The starting design is a 120-residue nanobody (VHH) modelled against a T9SS C-terminal target domain-containing protein from Chryseotalea sanaruensis, of which the sequence shown may be one domain.

Target: MTNARSLQITPDCDQFNVKVTVDQNNKVVLEVTGLKGKQLLHLVGNKGFAKQNISEEELNNLGKGSYVLIVIDQKGSENFCQKHVDFTIN

Starting nanobody: QVQLQESGGGLVQPGGSLRLSCAASGLTSDPLQSSWYRQAPGKERELVATTNKDGSKTQYADSVKGRFTISRDNAKNTVSLQMNSLKPEDTAVYYCNLILYEGGELRFYWGQGTQVTVSS

Predicted starting complex, target first:
């Protein structure tokens, strides 16, 4: 279980929280609370892998590796919150 | 197609300086947020420095405040990180990150990383 890191330059992001759990079957469970706008997901892996606008279905089809999921609450074009969560698929 | 390329990493002695550069191509607009992250072996990727669209707001990790400076050159589509007074704990792969607003969505772009090694 990996808690999201928060480092943001926009205000009003304290209520936006993200938790990722990977179970023993490599099912990725994403829990998001305090979402006020559009949810966006971006994924970064090792060796330069990156996927924009990944779906939750795609999260459950990942190969072995270490990843960072970036979860965004897009409340406007310049008003957004982001949380970064590391996880591993074994 | 947006592509980012970091440069400027290398081996440096403690107390030395390096300037990292991130060249962006394919941008459709100025980035809303430009950031540098780093990842040391066995550690999570951490934010080092970030700045907003016009450079009026910046934020730094506590561990680098006063030593590192992020800057942008929108005419050259370049984001830089000046790193002074380098310490062995600054050893990591450094990644450039840009956030753009495209087609009604925020999009994230990352470079491949550049290695910084500070040897004692």
């Amino acid at each position: 279980m990996t808690n999201a890191r928060s480092l943001q330059i926009t205000p009003d992001c304290d209520q936006f929280n993200v938790k990722v759990t990977v179970d023993q079957n490599n099912k990725v469970v994403l829990e998001v609370t305090g979402l006020k706008g559009k949810q966006l997901l971006h994924l970064v892996g090792n060796k330069g892998f990156a996927k924009q606008n990944i779906s939750e279905e795609e999260l459950n089809n990942l190969g072995k590796g270490s990843y960072v999921l970036i979860v965004i609450d897009q409340k406007g074009s310049e008003n957004f919150c982001q949380k970064h969560v590391d996880f591993t698929i074994n | 197609q947006v592509q980012l390329q970091e440069s400027g990493g290398g081996l440096v002695q403690p107390g030395g300086s390096l300037r990292l550069s991130c060249a962006a191509s394919g941008l459709t607009s100025d980035p809303l947020q430009s950031s540098w992250y780093r990842q040391a072996p066995g550690k999570e990727r951490e934010l080092v420095a970030t700045t907003n669209k016009d450079g009026s707001k910046t934020q730094y990790a506590d561990s680098v405040k006063g030593r590192f400076t992020i800057s942008r050159d929108n005419a050259k589509n370049t984001v830089s990180l000046q790193m002074n007074s380098l310490k062995p704990e600054d050893t990591a792969v450094y990644y450039c990150n840009l956030i753009l607003y495209e087609g009604g969505e925020l999009r994230f772009y990352w470079g491949q990383g550049t290695q910084v090694t500070v040897s004692s």

Residues are numbered sequentially along each chain, without an antibody numbering scheme. All structures and changes in binding described here come from computation, and none has been measured.

The nanobody lays CDR3 and part of its framework across the target's strands. Its Phe108 rests on target His42, Ile70, Ile72 and Gln82, and its Trp110 on target Val44, Ile70 and His84. Binder Glu105 forms a salt bridge with target Lys38, while binder Gln33, Ile99 and Leu106 gather around target Phe80. CDR1 and CDR2 also reach the target loop bearing Glu78. Each round alters the incumbent, the best design so far, and is compared with it.

## Round 1: R107K

R107K leaves predicted affinity about where it was. In CDR3, lysine lies against target Gln52 just as arginine does, and keeps the positive charge. Elsewhere, binder Glu44 loses its salt bridge to target Arg5 and new contacts form with target Ile9 and Gln74. The starting design remains the incumbent.

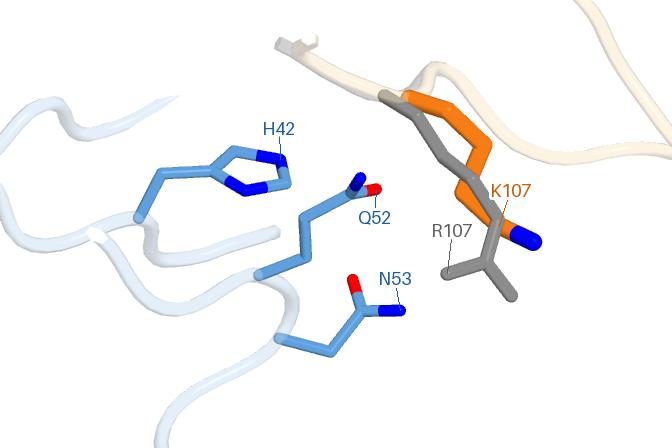
R107K beside target His42, Gln52 and Asn53, with the old side chain gray, the new one orange and target residues blue. Throughout, dashed lines are the polar contacts of just the one model drawn; the text counts only contacts that most of the models share.

## Round 2: K57R and R107Q

Together, K57R and R107Q are expected to make little difference. In CDR2, Arg57 hydrogen-bonds to the backbone of target Ile9, which lysine only grazes. Gln107 draws back to the fringes of target Gln52 and Asn53, and the framework loses its bonds to target Arg5. Gains and losses may offset each other, and neither substitution is kept.

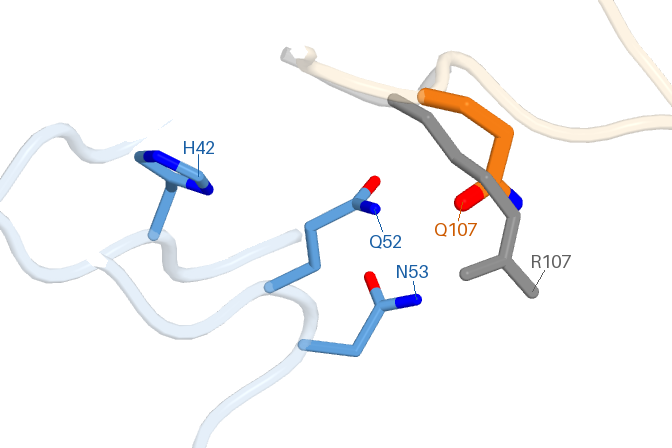
R107Q with target His42, Gln52 and Asn53.

## Round 3: Q59Y

Predicted binding is essentially unchanged by Q59Y. Both side chains at this CDR2 position lean on target Leu7, so the aromatic ring finds no new partner, and the framework bonds to target Arg5 again disappear. The incumbent stands.

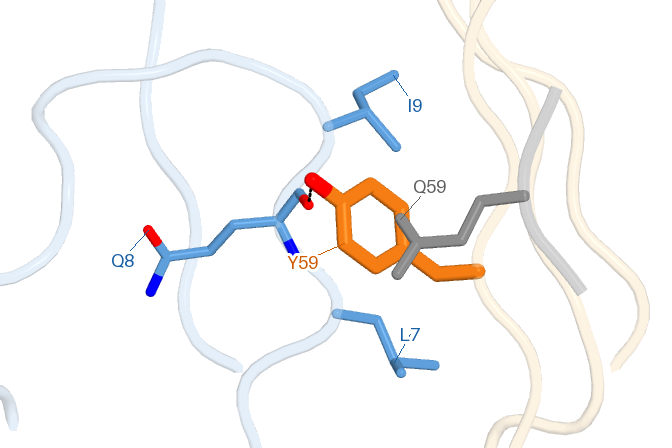
Q59Y near target Leu7, Gln8 and Ile9.

## Round 4: L32V

L32V is expected to enhance affinity greatly. Leucine at this CDR1 position contacts target Glu78, whereas valine reaches both Glu78 and Phe80. Binder Lys53 now packs against target Glu78, Gln59 meets target Ile9, and the Gly104 backbone bonds to target Gln74. The shorter, branched side chain plausibly lets the loops settle closer to the target. This variant becomes the incumbent.

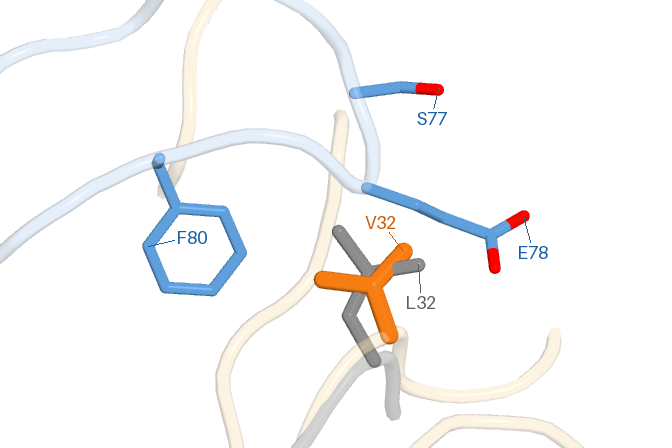
L32V beside target Ser77, Glu78 and Phe80.

## Round 5: N52H

With N52H, predicted affinity falls sharply. The histidine in CDR2 presses on target Ile9, which asparagine hardly reaches, but binder Val32 and Lys53 both lose their packing against target Glu78. The larger ring may prop the nanobody away from that loop, buying one contact at the expense of others. Asn52 is retained.

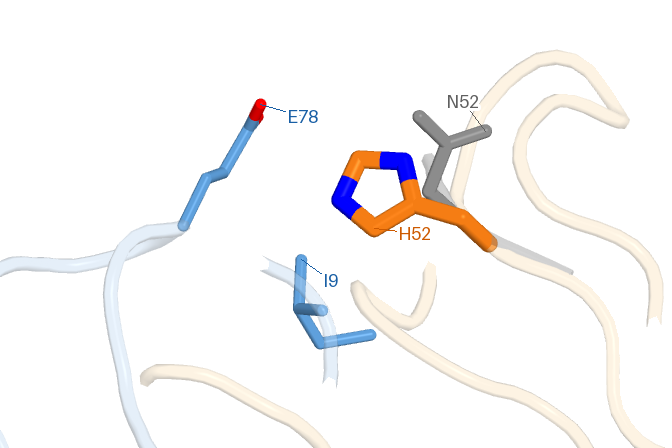
N52H with target Ile9 and Glu78.

## Round 6: Q33R and Y101F

The pair Q33R and Y101F is predicted to improve binding. In CDR1, arginine preserves glutamine's packing on target Ile9 and Phe80 but hydrogen-bonds to target Thr10 instead of Gln82. In CDR3, phenylalanine stays against target Ser77 without tyrosine's hydroxyl. Either the longer reach or the less polar ring could contribute, and their effects cannot be separated. Both enter the incumbent.

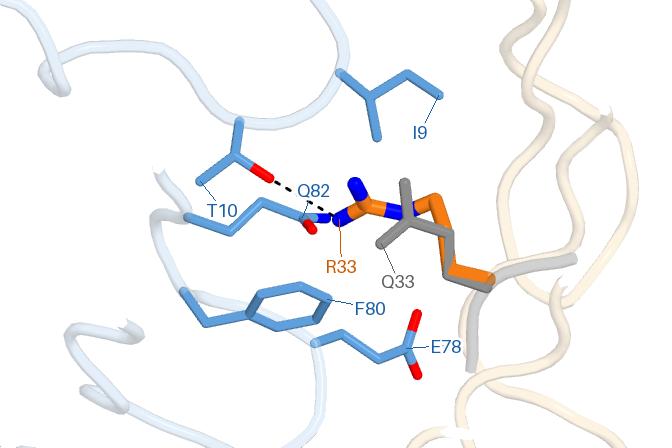
Q33R among target Ile9, Thr10, Glu78, Phe80 and Gln82.

## Round 7: F101L

F101L is expected to hurt considerably. Leucine still contacts target Ser77, but binder Glu105 loses its packing on target Lys38 and Leu40, and the Leu106 backbone loses its hydrogen bond to target Gln74. These losses further along CDR3 suggest that the flat ring helps hold the loop in shape. Phe101 stays.

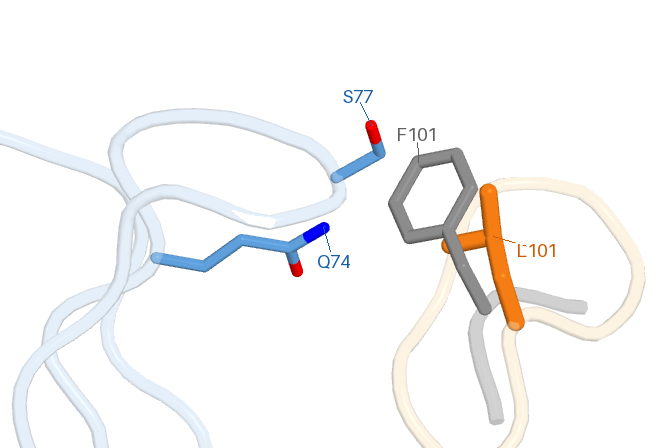
F101L next to target Gln74 and Ser77.

## Round 8: L106Y and F108A

Combining L106Y with F108A is predicted to impair binding severely. Tyr106 adds packing on target Ile72 and hydrogen bonds to the backbone of target Gly76 and Glu78, while Ala108 gives up target Ile72 and Gln82. The nanobody shifts, losing packing against target Glu78 and Ile9. Extra bulk at one CDR3 site, a gap at the other, or both may be responsible, and the pair is discarded.

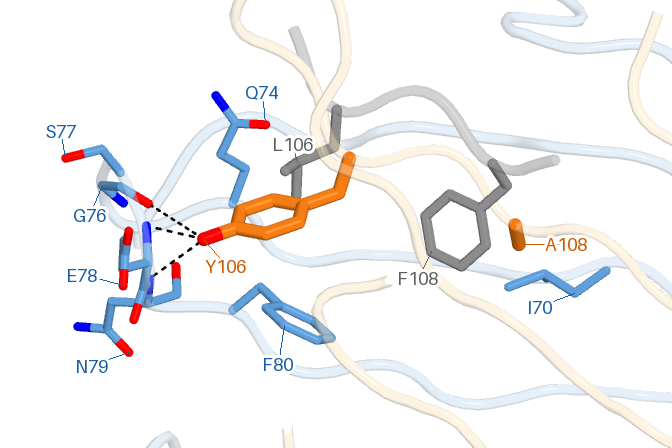
L106Y and F108A with target Ile70, Gln74, the Gly76 to Asn79 stretch and Phe80.

## Round 9: F108Y and Y109N

F108Y with Y109N has no appreciable effect on predicted affinity. Tyr108 keeps the contacts of phenylalanine and adds a hydrogen bond to target Gln82, whose value may be offset by the cost of taking the hydroxyl out of water. Binder position 109 only brushes target Gln52 with either side chain. The incumbent is unchanged.

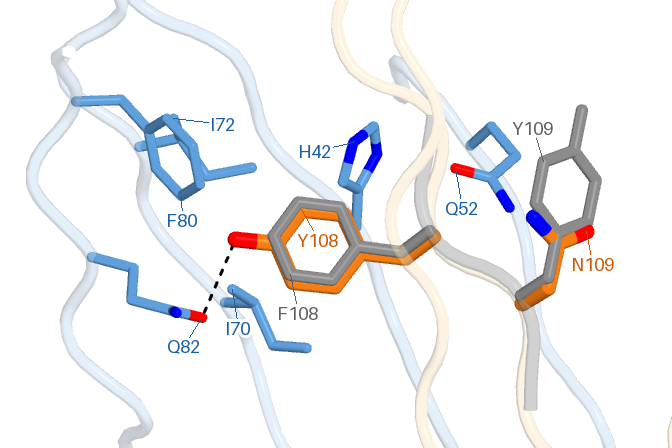
F108Y and Y109N near target His42, Gln52, Ile70, Ile72, Phe80 and Gln82.

## Round 10: L106F

L106F is expected to reduce affinity markedly. Leucine fits against target Gln74 and Phe80, with its backbone bonded to target His42 and Gln74. The phenylalanine variant cannot be placed reliably on the target, so its contacts are unknown. A rigid ring may be too bulky here, which would also fit the result with Tyr106. Leucine is kept.

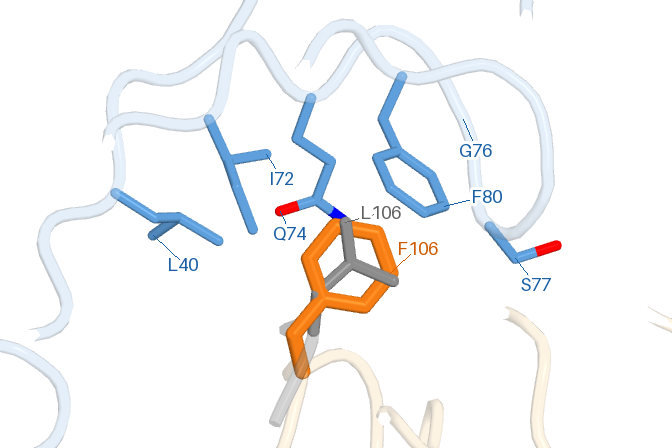
L106F with target Leu40, Ile72, Gln74, Gly76, Ser77 and Phe80.

## Round 11: K53G and F101K

When K53G accompanies F101K, predicted affinity drops steeply. No dependable binding arrangement emerges. Glycine removes the CDR2 side chain that lies against target Glu78, and lysine replaces the ring beside target Ser77 with a flexible, charged chain. Either could be damaging, and neither is carried forward.

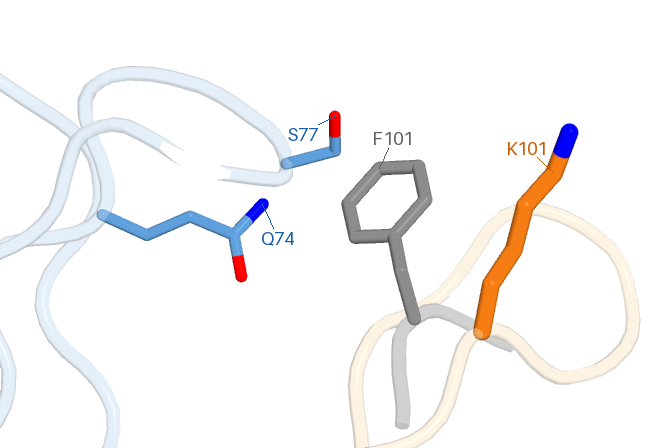
F101K near target Gln74 and Ser77, with the variant laid onto the earlier design's pose.

## Round 12: F108L

F108L is expected to help. Leucine retains the packing on target His42, Ile70 and Ile72 and the backbone hydrogen bond to target Gln52, giving up only the contact with target Gln82. A branched aliphatic side chain may fit the two isoleucines more comfortably than a ring, although the contacts alone do not explain the gain. Leu108 joins the incumbent.

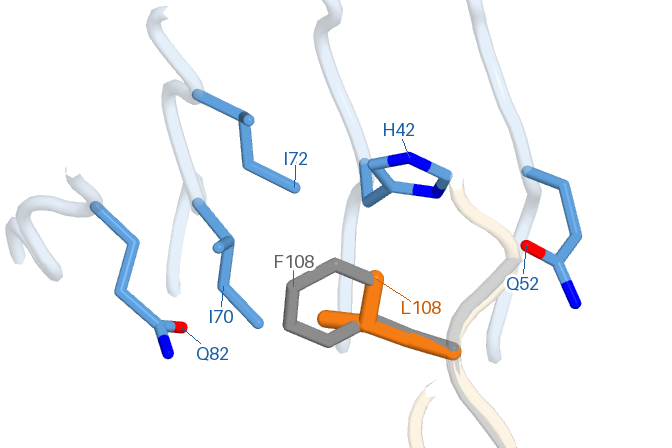
F108L against target His42, Gln52, Ile70, Ile72 and Gln82.

## Round 13: L108V

Predicted affinity falls with L108V. Valine touches the same target residues as leucine, but it is shorter and probably fills the space less completely. Elsewhere, new hydrogen bonds form to target Glu78, Gln82 and Asp86, while packing on Glu78 and Asp86 is lost. The incumbent keeps leucine.

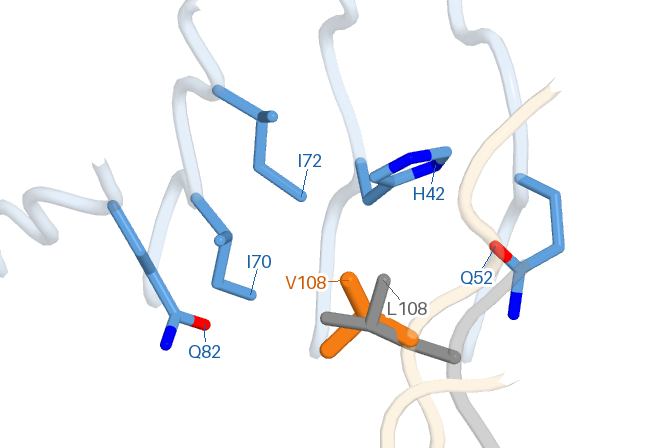
L108V against target His42, Gln52, Ile70, Ile72 and Gln82.

## Round 14: R107H

R107H is expected to be roughly neutral. Histidine takes over arginine's contact with target Gln52, and the rest of the interface holds. This contact seems to need neither a long side chain nor a full positive charge. Arg107 remains.

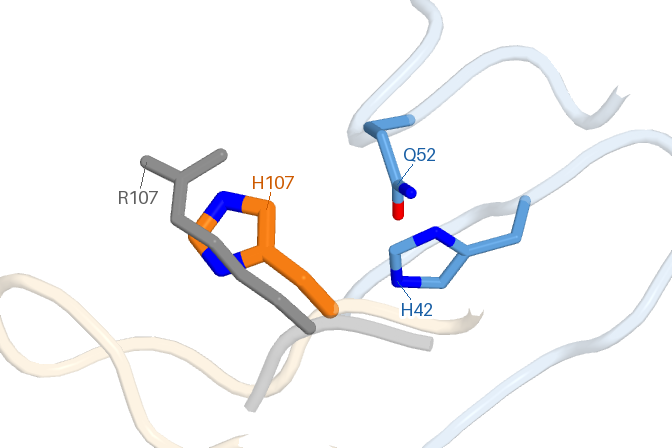
R107H beside target His42 and Gln52.

## Round 15: T50I and Y109S

T50I and Y109S together are predicted to impair binding substantially. In CDR2, isoleucine packs on target Ile9 as threonine does, while Ser109 loses tyrosine's faint contact with target Gln52. Despite some new contacts elsewhere, binder Glu105 no longer packs on target Lys38, nor Trp110 on target His84. The local changes do not readily account for so large an effect, and both substitutions are dropped.

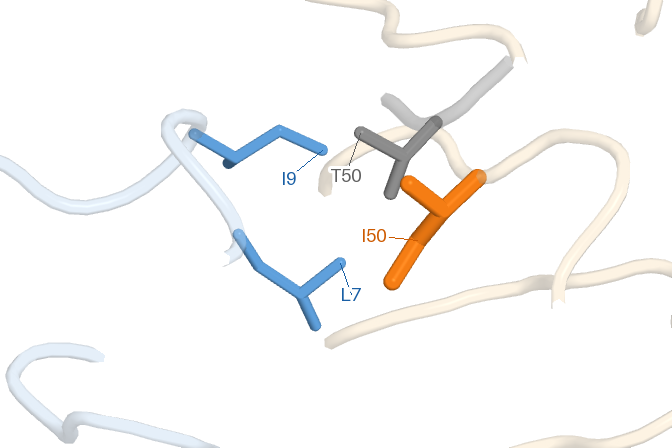
T50I near target Leu7 and Ile9.

## Round 16: T51V and E105D

Predicted affinity holds about level with T51V and E105D. Binder position 51 stays at the edge of target Ile9. The shorter Asp105 stops packing on target Lys38 but preserves the salt bridge to it, along with the contact with target Leu40 and the hydrogen bond to target Asn53. Either acid appears to serve, and the incumbent stands.

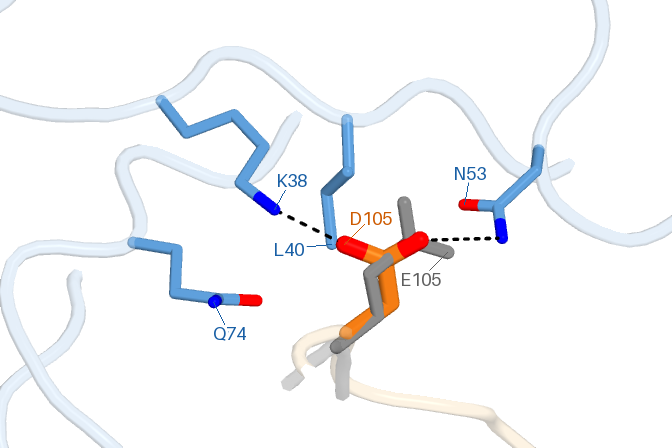
E105D with target Lys38, Leu40, Asn53 and Gln74.

## Round 17: F101N and Y109L

F101N paired with Y109L is expected to reduce affinity greatly. Asn101 scarcely reaches target Ser77, and Leu109 has no lasting target contact. Binder Glu105 loses its salt bridge to target Lys38 and its packing on Lys38 and Leu40. The pattern echoes F101L and again suggests a supporting role for the ring, though Y109L may contribute. Neither is adopted.

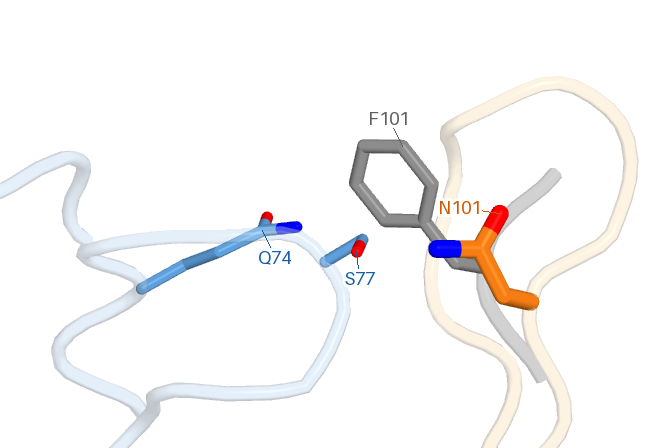
F101N next to target Gln74 and Ser77.

## Round 18: L108N

L108N is predicted to impair binding. Asparagine gains a hydrogen bond to target Gln82 but abandons target Ile70 and Ile72, and binder Trp110 loses target His84. The amide is close to leucine in size, so its polarity is the likely problem on this hydrophobic patch. New framework hydrogen bonds do not compensate, and Leu108 stays.

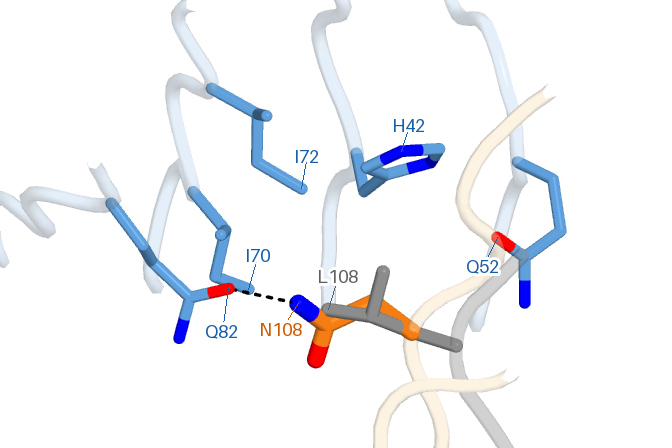
L108N among target His42, Gln52, Ile70, Ile72 and Gln82.

## Round 19: R107Q

On its own, R107Q barely moves predicted affinity. Glutamine rests on target Gln52 and adds a hydrogen bond to target Asn53, while binder Leu47 gains contact with target Leu7. The new bond may simply replace one with water. The incumbent is retained.

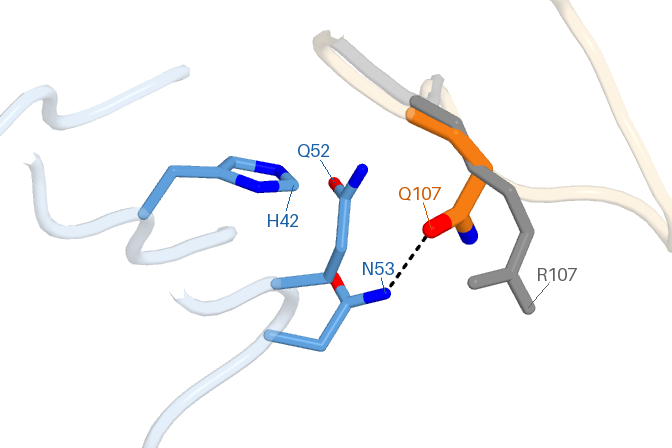
R107Q beside target His42, Gln52 and Asn53.

## What the predictions favor

The best design overall is the incumbent from round 12, carrying L32V, Q33R, Y101F and F108L. Its interface is modelled with confidence, and its predicted binding is far better than that of the starting design.

Final nanobody: QVQLQESGGGLVQPGGSLRLSCAASGLTSDPVRSSWYRQAPGKERELVATTNKDGSKTQYADSVKGRFTISRDNAKNTVSLQMNSLKPEDTAVYYCNLILFEGGELRLYWGQGTQVTVSS

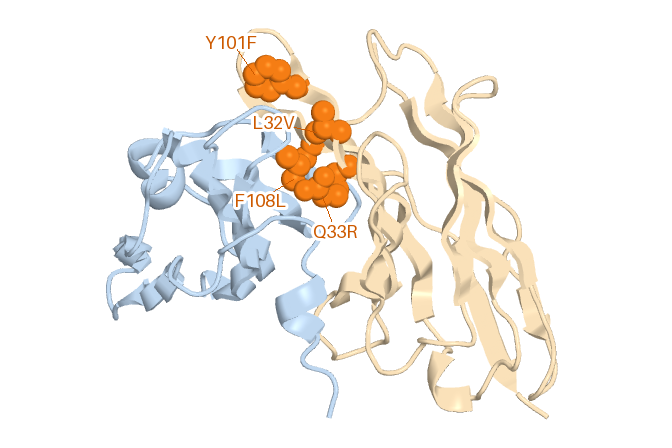
The final complex, with the target pale blue, the binder pale orange and the side chains that differ from the start as orange spheres.

The predictions favor a close hydrophobic fit along the target's strands. Over target His42, Ile70 and Ile72, leucine does best at binder position 108, ahead of phenylalanine, the shorter valine and the polar asparagine. Binder Trp110, never varied, covers the adjoining patch. Against target Gln74 and Phe80, position 106 favors leucine, and both variants with a ring there fare badly.

Around the target's Ser77 and Glu78 loop, the models favor compact valine at binder position 32 and an aromatic ring at 101. Arg33, which arrives together with Phe101, lies across target Ile9 and Phe80. An acid at binder position 105 pairs with target Lys38, while position 107 accepts several polar side chains and position 59 takes glutamine or tyrosine.

The changes to avoid, on these predictions, are added bulk at binder positions 52 and 106, loss of the ring at 101, and a small or polar replacement for Leu108. Extra hydrogen bonds repeatedly bring no predicted gain, especially where they come at the cost of packing.